# Designing an antibody Fv against a DUF2584 family protein

The target is a DUF2584 family protein from Cyanophyceae.

Target sequence: MGMPCQVNSILKLKTAKGYPAVLELGSRHEVNKHGYRIFPIDVPLCLVNEHWQAHADVVIDKLTWQQQTTSLQFRIVRVYETPFMMQ

Starting Fv, with heavy (HC) and light (LC) chains each numbered sequentially: VH: EVQLVESGGGLVQPGGSLRLSCAASGFTLSVSLIHWVRQAPGKGLEWVASINLLYGATSYADSVKGRFTISADTSKNTAYLQMNSLRAEDTAVYYCARLVASPSYNSLMLAYWGQGTLVTVSS VL: DIQMTQSPSSLSASVGDRVTITCRASQSISNNVAWYQQKPGKAPKLLIYSASTLQSGVPSRFSGSRSGTDFTLTISSLQPEDFATYYCQQLDSSGRTATFGQGTKVEIK

This is the structural model for those sequences.
Amino acid sequence: MGMPCQVNSILKLKTAKGYPAVLELGSRHEVNKHGYRIFPIDVPLCLVNEHWQAHADVVIDKLTWQQQTTSLQFRIVRVYETPFMMQ
Amino acid sequence: EVQLVESGGGLVQPGGSLRLSCAASGFTLSVSLIHWVRQAPGKGLEWVASINLLYGATSYADSVKGRFTISADTSKNTAYLQMNSLRAEDTAVYYCARLVASPSYNSLMLAYWGQGTLVTVSS
Amino acid sequence: DIQMTQSPSSLSASVGDRVTITCRASQSISNNVAWYQQKPGKAPKLLIYSASTLQSGVPSRFSGSRSGTDFTLTISSLQPEDFATYYCQQLDSSGRTATFGQGTKVEIK
């Protein structure tokens, strides 16, 4: 029972495009991604950066599609003590 | 439980060097953003430097660029400020502080501060 | 470079007074503005973040507001423990750089 990321789905964010500045349990963030994308809501996702490093789990609370943009509101629900690479 | 403890301050002559430590407990430094802020005797607060350990990014105030280097050893959960070519105007209490994100969307704040360590630069 | 111009530099007030401290940004900035209280020999203590949000454990007599580039800290009824120096501070959106106002010393009249 110790898997840092339990999900078949991930949220990938680039450092320059919405990856959180710091990872704090319970912090809330809003980002936009180009295009209409589908993500699970209310379940943990592994948050990864552009280098496929995983540091945290998030839960998406809201997903909105408008003008070729997917807007996501999410919160940090777990911060790993030891990061890992997604393969 | 979050604590920051500065150490390494002391008396040093102009042109000398000194390394400050900021020992962190109650949080994981490797995903944190740490600031150094100083206060000259009887004066206001002045931002000095920051390190975002999640990205490895550093930033410095113009008054210290080229002379100070911020770094960290995550295995010791400790951040450092290396101060070289010290001047009398660098005399100050040096605080380290942890930046946090709040439950409010995209909100950032320096919520946790150490007690400070005094650096005196004098002949 | 962002400058935060804080006024007044000092003020004298009595217990029970309403106190207002203003900080003006040199240009349009984000809402990442905080207010700190500092007593002699102590580290700054966060009072307000995001211009108007009260930090946990801070008395409700403290409040913050924003109008354009002007940020205001208000103490609605000054208490004896509120005699201190107050600083405004902005953080850029990345949280990597900060600028402090020069401080306001609140003294007993």
């Amino acid at each position: 029972m110790g898997m840092p990321c339990q999900v078949n789905s991930i949220l990938k964010l680039k450092t320059a495009k919405g990856y959180p500045a710091v990872l704090e349990l319970g912090s809330r963030h809003e980002v936009n991604k180009h295009g209409y994308r589908i993500f699970p809501i209310d379940v943990p996702l592994c948050l990864v950066n552009e280098h496929w490093q995983a540091h945290a789990d998030v839960v998406i609370d809201k997903l909105t599609w408008q003008q070729q943009t997917t807007s996501l509101q999410f919160r940090i629900v777990r911060v790993y003590e030891t990061p890992f690479m997604m393969q | 439980e979050v604590q920051l403890v500065e150490s390494g301050g002391g008396l040093v002559q102009p042109g000398g060097s000194l390394r400050l430590s900021c020992a962190a407990s109650g949080f994981t430094l490797s995903v944190s953003l740490i600031h150094w802020v100083r206060q000259a005797p009887g004066k206001g607060l002045e931002w000095v430097a920051s390190i975002n350990l999640l990205y490895g990014a550093t930033s410095y105030a113009d008054s210290v660029k080229g002379r100070f280097t911020i770094s960290a050893d995550t295995s010791k959960n400790t951040a450092y400020l290396q101060m070289n070519s010290l001047r009398a105007e660098d005399t100050a209490v040096y605080y380290c502080a942890r930046l946090v994100a709040s439950p409010s969307y995209n909100s950032l704040m320096l919520a946790y501060w150490g007690q400070g360590t005094l650096v005196t630069v004098s002949s | 470079d962002i400058q935060m111009t804080q006024s007044p530099s000092s003020l004298s007030a009595s217990v029970g007074d309403r106190v207002t401290i203003t900080c003006r940004a040199s240009q349009s900035i984000s809402n990442n503005v905080a207010w700190y209280q500092q007593k002699p020999g102590k580290a700054p203590k966060l009072l307000i973040y995001s211009a108007s949000t009260l930090q946990s454990g801070v008395p409700s007599r403290f409040s913050g507001s924003r109008s354009g580039t002007d940020f205001t800290l208000t103490i609605s009824s000054l208490q004896p423990e509120d005699f201190a120096t107050y600083y405004c501070q902005q953080l850029d959106s990345s949280g990597r750089t900060a600028t402090f106002g020069q401080g306001t010393k609140v003294e007993i009249k």

Every structure and every shift in binding described here is computed, and none is measured.

## The CDR-H3 and CDR-H2 contacts

What happens on changing HC Asn106 to Gln, where the Asn shares a backbone hydrogen bond with target Arg28? The predicted effect is negative. The variant has no reliable modelled placement, and a backbone bond alone does not explain why one extra methylene matters.

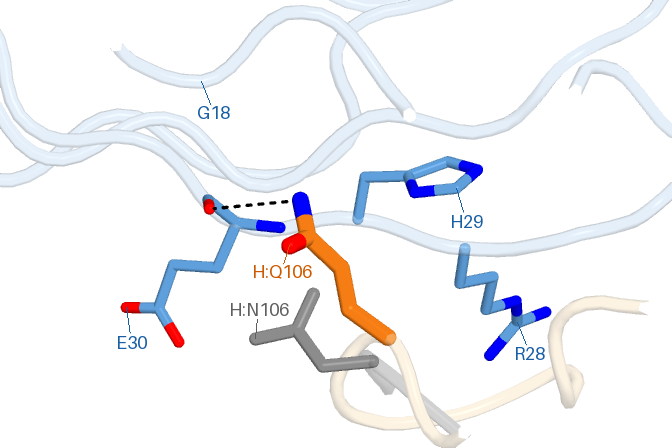
HC Asn106 to Gln near target Arg28, His29 and Glu30, with the old side chain gray, the new one orange and target residues blue. Only one of the repeated predictions is pictured each time, with dashes for its possible hydrogen bonds; only those that persist from model to model count as bonds in the text.

What if HC Leu54 to Pro, Ala101 to Glu, Tyr105 to Gly and Asn106 to Gln come together? Leu54 rests against target Tyr19, Leu23 and His55, Tyr105 against target Arg28, His29 and Gln73, and Ala101 makes only glancing contact. The calculation disfavors the set and finds no dependable complex. The Gln, already damaging alone, may be reason enough.

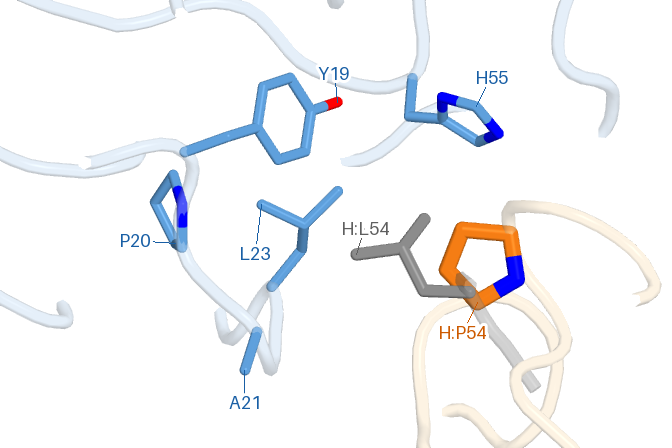
HC Leu54 to Pro near target Tyr19, Leu23 and His55.

How does HC Tyr55 to Trp fare, given that Tyr touches target Thr15, Tyr19 and Ala21 and hydrogen-bonds to the Tyr19 and Pro20 backbone? It is predicted to be tolerated, and the starting design remains the current lead. Trp gives up those bonds and lies against target Thr15, Tyr19 and Asn49, so its broader ring may compensate.

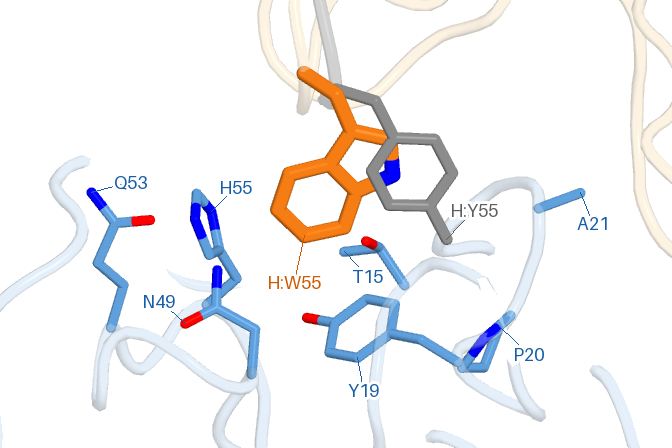
HC Tyr55 to Trp near target Thr15, Tyr19 and Asn49.

What comes of combining HC Leu54 to Met, Pro103 to Arg and Asn106 to His with LC Ser94 to Arg? Besides the Leu54 and Asn106 contacts, this involves light touches from Pro103 to target residues 26 to 28 and from Ser94 to target Ala21. Predicted affinity falls. Without a trustworthy structure, no single change can be blamed.

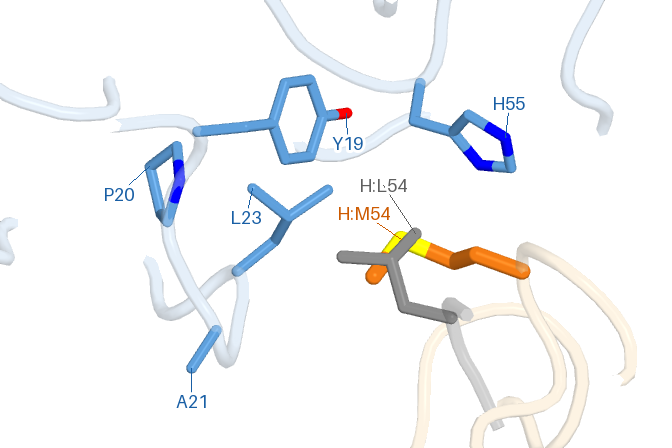
HC Leu54 to Met near target Tyr19, Leu23 and His55.

HC Arg98 forms a salt bridge with target Glu24, so what does Arg98 to His do? It is predicted to be damaging, and the binding mode becomes uncertain. Shorter and mostly neutral, His probably cannot maintain the charge pair.

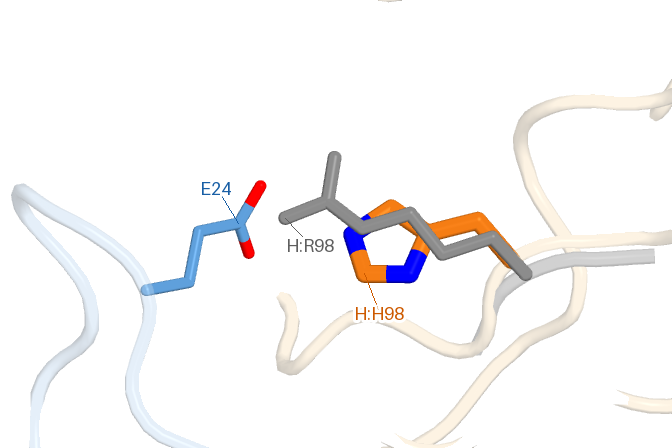
HC Arg98 to His beside target Glu24.

## CDR-H1 and its neighbouring loops

What about HC Val31 to Leu, Leu54 to Met, Ala101 to Ile and Pro103 to Glu in one step? Val31 and Leu54 both lean on target Leu23, while the other two skim the surface. The set is disfavored by the calculation. Crowding around target Leu23 is possible, but no reliable model emerges to show it.

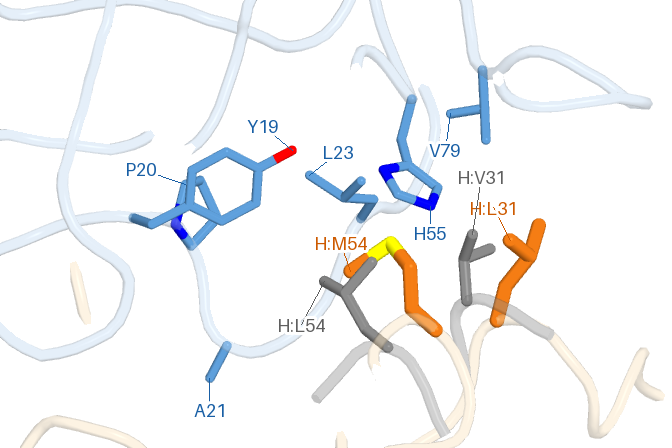
HC Leu54 to Met and Val31 to Leu near target Leu23, His55 and Val79.

How does HC Arg98 to Leu, replacing the partner of target Glu24 with a hydrocarbon, affect the design? Predicted affinity falls, and the Fv cannot be placed with confidence. Together with the His result, this suggests that the position needs Arg's charge and reach.

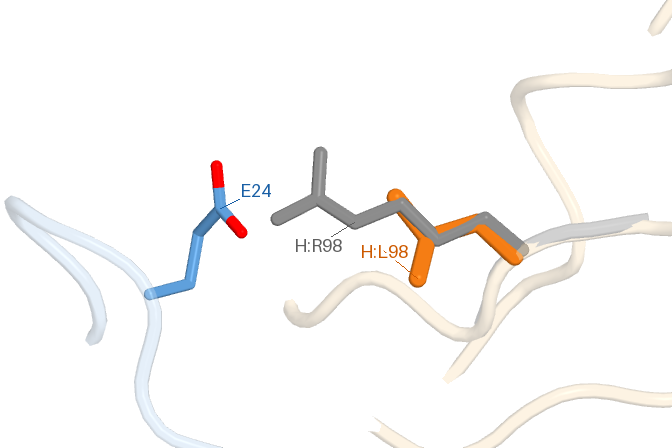
HC Arg98 to Leu beside target Glu24, with the variant laid onto the earlier design's pose.

HC Ser30 has no consistent target contact; what follows from Ser30 to Arg? The predicted effect is positive, and this becomes the current lead. Arg hydrogen-bonds to target His55 and the Tyr80 backbone and rests on Pro83, while HC Val31 gains a backbone bond to target Leu23 and contact with Val79. The long side chain apparently spans a gap that Ser cannot.

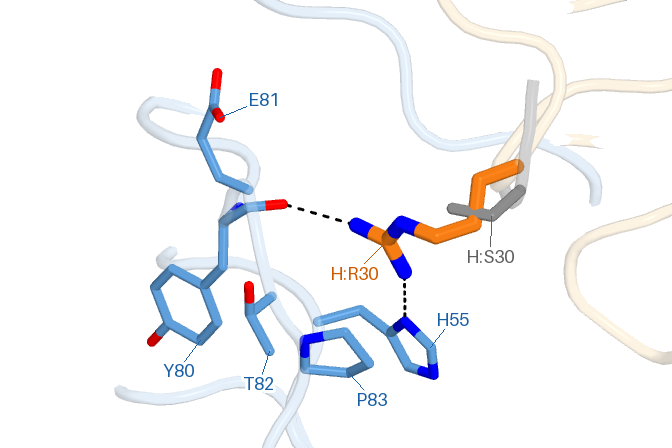
HC Ser30 to Arg near target His55, Tyr80 and Pro83.

## Around target Arg28 and Ala21

What does HC Tyr105 to Ser do, where the ring covers target Arg28, His29 and Gln73 and the residue hydrogen-bonds to Arg28 and Gln73? The calculation disfavors it. Ser only grazes target Arg28, so lost packing and hydrogen bonds are the likely cost.

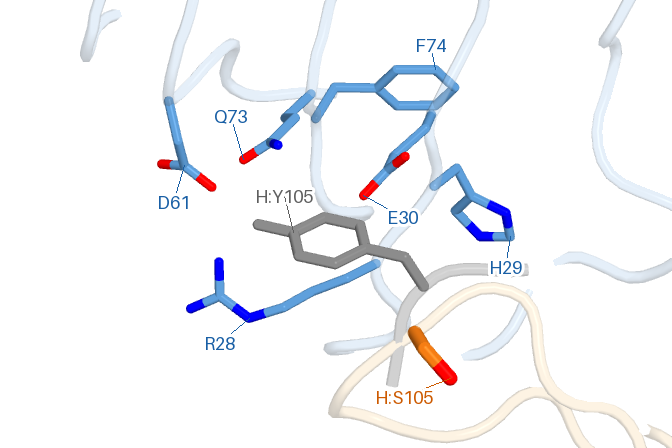
HC Tyr105 to Ser near target Arg28, His29 and Gln73.

And HC Asn52 to Ser, where Asn hydrogen-bonds to the backbone of target Ala21? Predicted affinity rises, and the change is kept. Ser hardly reaches Ala21, but HC Leu54 now meets target Val22, and HC Tyr55 adds contact with target Pro20 and a bond to the Thr15 backbone. The gain may come from these neighbours settling closer.

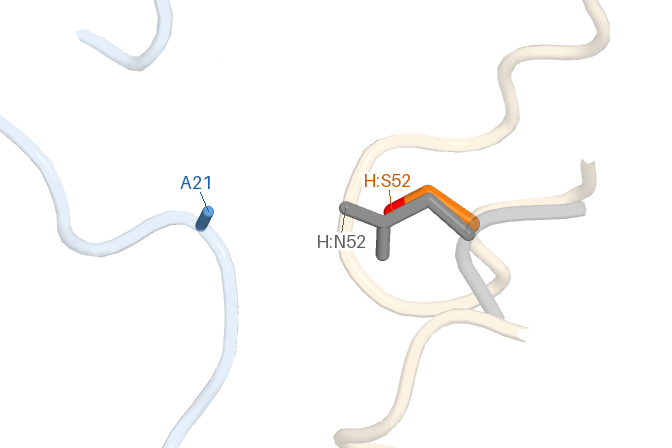
HC Asn52 to Ser beside target Ala21.

What is the effect of HC Tyr105 to Met, replacing the ring that lies on target Arg28 and His29 and bonds to Gln73? It is predicted to be advantageous and joins the current lead. Met touches all three plus target Glu30, and HC Arg30 gains contacts with target His55 and Glu81. Considering Ser as well, covering this patch seems to matter more than hydrogen bonding to it.

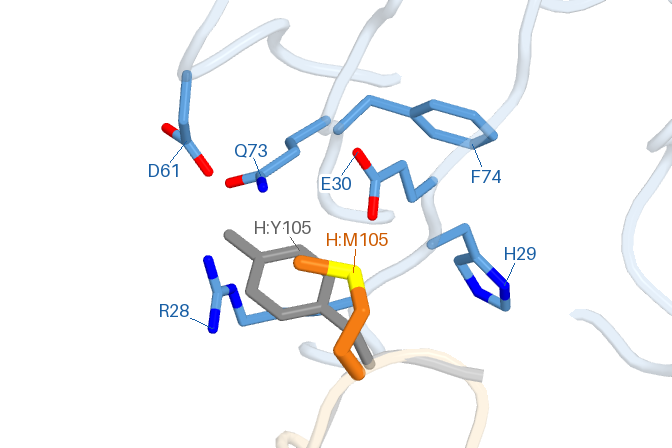
HC Tyr105 to Met near target Arg28, His29, Glu30 and Gln73.

HC Ser52 only brushes target Ala21; how does Ser52 to Arg fare? The predicted effect is negative. Arg bonds to the backbone of target Pro20 and Ala21, but HC Arg30 loses its newest contacts and HC Leu54 leaves target Val22. Accommodating the bulky, charged group may displace the surrounding loops.

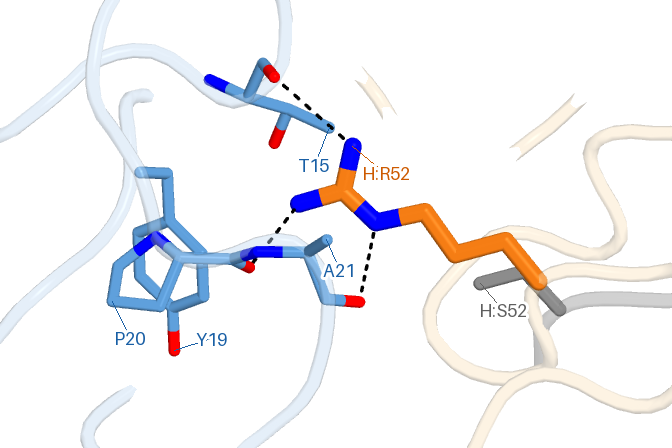
HC Ser52 to Arg near target Pro20 and Ala21.

## Around target Val22 and Glu24

What does HC Ala101 to Asn bring, where Ala sits loosely by target Val22, Glu24, Ser27 and His29? The calculation favors it, and it is carried forward. Asn hydrogen-bonds to target Glu24 through both backbone and side chain and contacts Ser27. These gains probably outweigh the contacts lost at HC Arg30 and Ser102.

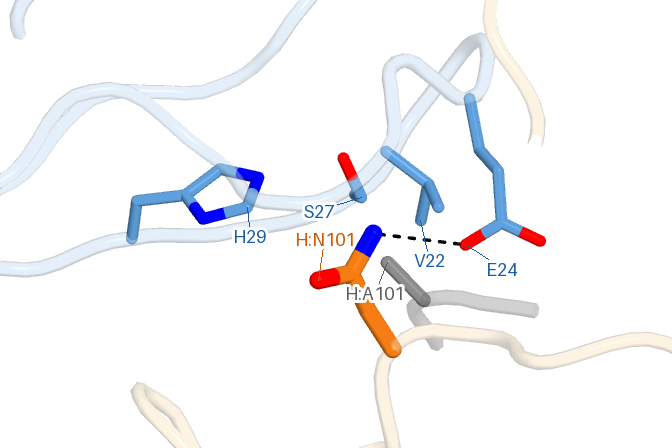
HC Ala101 to Asn near target Glu24 and Ser27.

What about HC Ser32 to Met, at a position just within reach of target Val22? Predicted affinity falls. Met presses against target Val22 and Glu24, while HC Asn101 loses its side-chain bond to Glu24. Nonpolar bulk seems a poor trade for a hydrogen bond to this carboxylate.

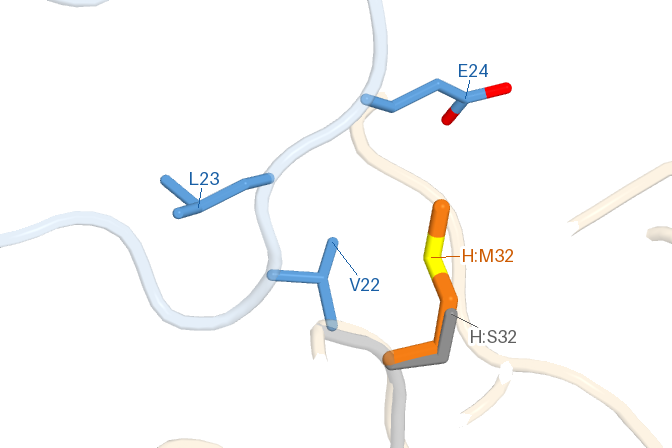
HC Ser32 to Met near target Val22 and Glu24.

How do HC Ser32 to Gly, Leu33 to Ile, Leu99 to Ser and Asn106 to Asp act together? The first three lightly touch target Val22, while Asn106 now lies against target Glu30 and bonds to its backbone. The predicted effect is strongly negative. Ile gains packing with target Ala21 and Val22, and Asp adds bonds to target Arg28 and His29, but HC Leu54 and Leu108 lose hydrophobic contacts. Repulsion between Asp and target Glu30 may contribute, though this step isolates no cause.

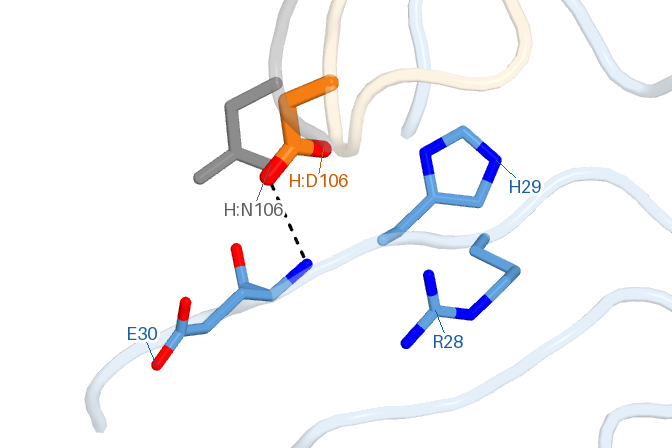
HC Asn106 to Asp near target Arg28, His29 and Glu30.

## The CDR-H1 and CDR-H2 face

What results from HC Thr28 to Arg, Ser52 to Gln, Tyr55 to Trp and Ser104 to Asn? Thr28 and Ser104 have no lasting target contact, Ser52 grazes target Ala21, and Tyr55 covers target Thr15 and Tyr19 through Ala21. Predicted affinity rises, and all four enter the current lead. HC Arg28 bonds to the backbone of target Val79 and Tyr80, and Gln52 to that of target Ala21. Trp55 meets target Thr15, Tyr19, Asn49 and His55, while Asn104 stays free. The new hydrogen bonds may help, but the credit belongs to the set.

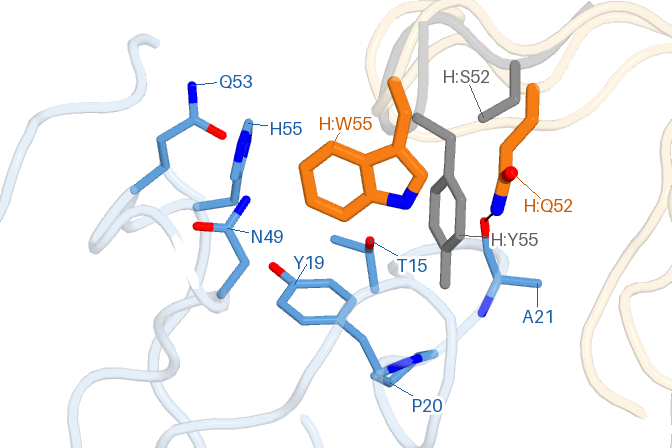
HC Tyr55 to Trp and Ser52 to Gln near target Tyr19, Ala21, Asn49 and His55.

HC Leu33 makes faint contact with target Val22; what does Leu33 to Lys do? It is predicted to be severely damaging. Lys only skims target Ala21 and Val22, and HC Arg30 loses target Pro83 while other contacts form. The contacts do not explain so large a drop, which may reflect burying a charge beside nonpolar residues.

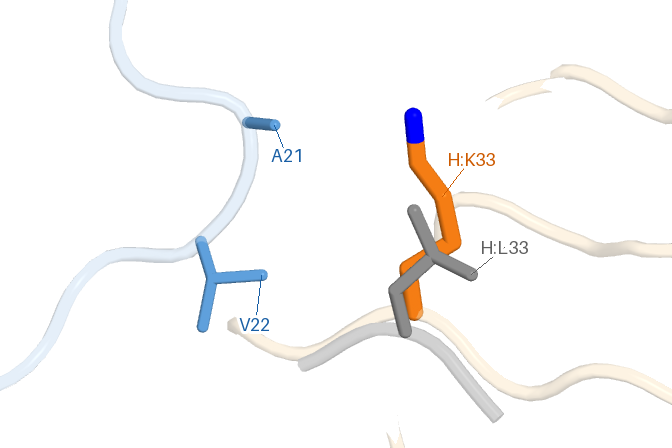
HC Leu33 to Lys near target Ala21 and Val22.

What happens with HC Arg28 to Lys, where Arg bonds to the backbone of target Val79 and Tyr80? Predicted affinity is about unchanged, so Arg stays. Lys instead forms a salt bridge with target Glu81, apparently an even exchange.

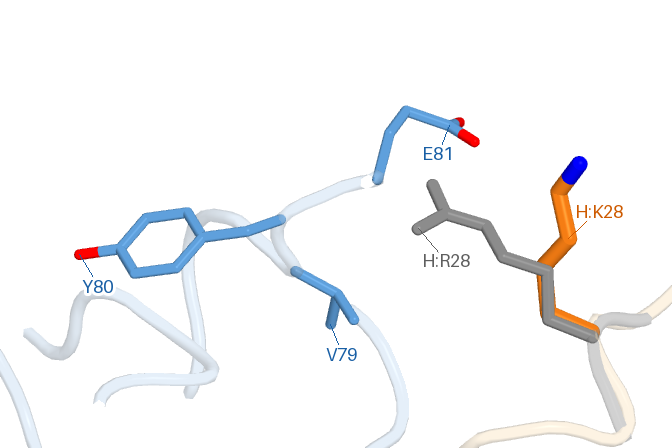
HC Arg28 to Lys near target Val79, Tyr80 and Glu81.

## The whole interface

The best design carries HC Thr28 to Arg, Ser30 to Arg, Asn52 to Gln, Tyr55 to Trp, Ala101 to Asn, Ser104 to Asn and Tyr105 to Met. Its predicted binding is far better than the starting design's.

Final sequence: VH: EVQLVESGGGLVQPGGSLRLSCAASGFRLRVSLIHWVRQAPGKGLEWVASIQLLWGATSYADSVKGRFTISADTSKNTAYLQMNSLRAEDTAVYYCARLVNSPNMNSLMLAYWGQGTLVTVSS VL: DIQMTQSPSSLSASVGDRVTITCRASQSISNNVAWYQQKPGKAPKLLIYSASTLQSGVPSRFSGSRSGTDFTLTISSLQPEDFATYYCQQLDSSGRTATFGQGTKVEIK

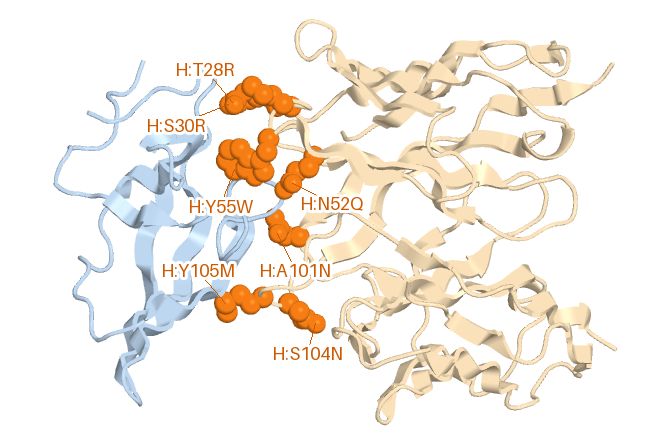
The final complex, with the target pale blue, the binder pale orange and side chains that differ from the start as orange spheres.

The predictions favor an interface carried by the heavy chain, with polar partners for target Glu24: a positive Arg at HC 98 and a hydrogen-bonding Asn at HC 101. They favor a long donor, Arg, at HC 30 to reach target His55 and Tyr80, and accept Arg or Lys at HC 28. HC 105 does best with a sizeable hydrophobic side chain, Met, across target Arg28 to Glu30 and Gln73.

The favored designs keep HC Val31 and Leu54 against target Leu23, and an aromatic ring at HC 55 against target Thr15 and Tyr19. A neutral polar residue suits HC 52, either Ser or, in combination, Gln. The calculations argue against Lys at HC 33, Met at HC 32, Arg at HC 52, a small residue at HC 105, and replacing HC Arg98 or Asn106.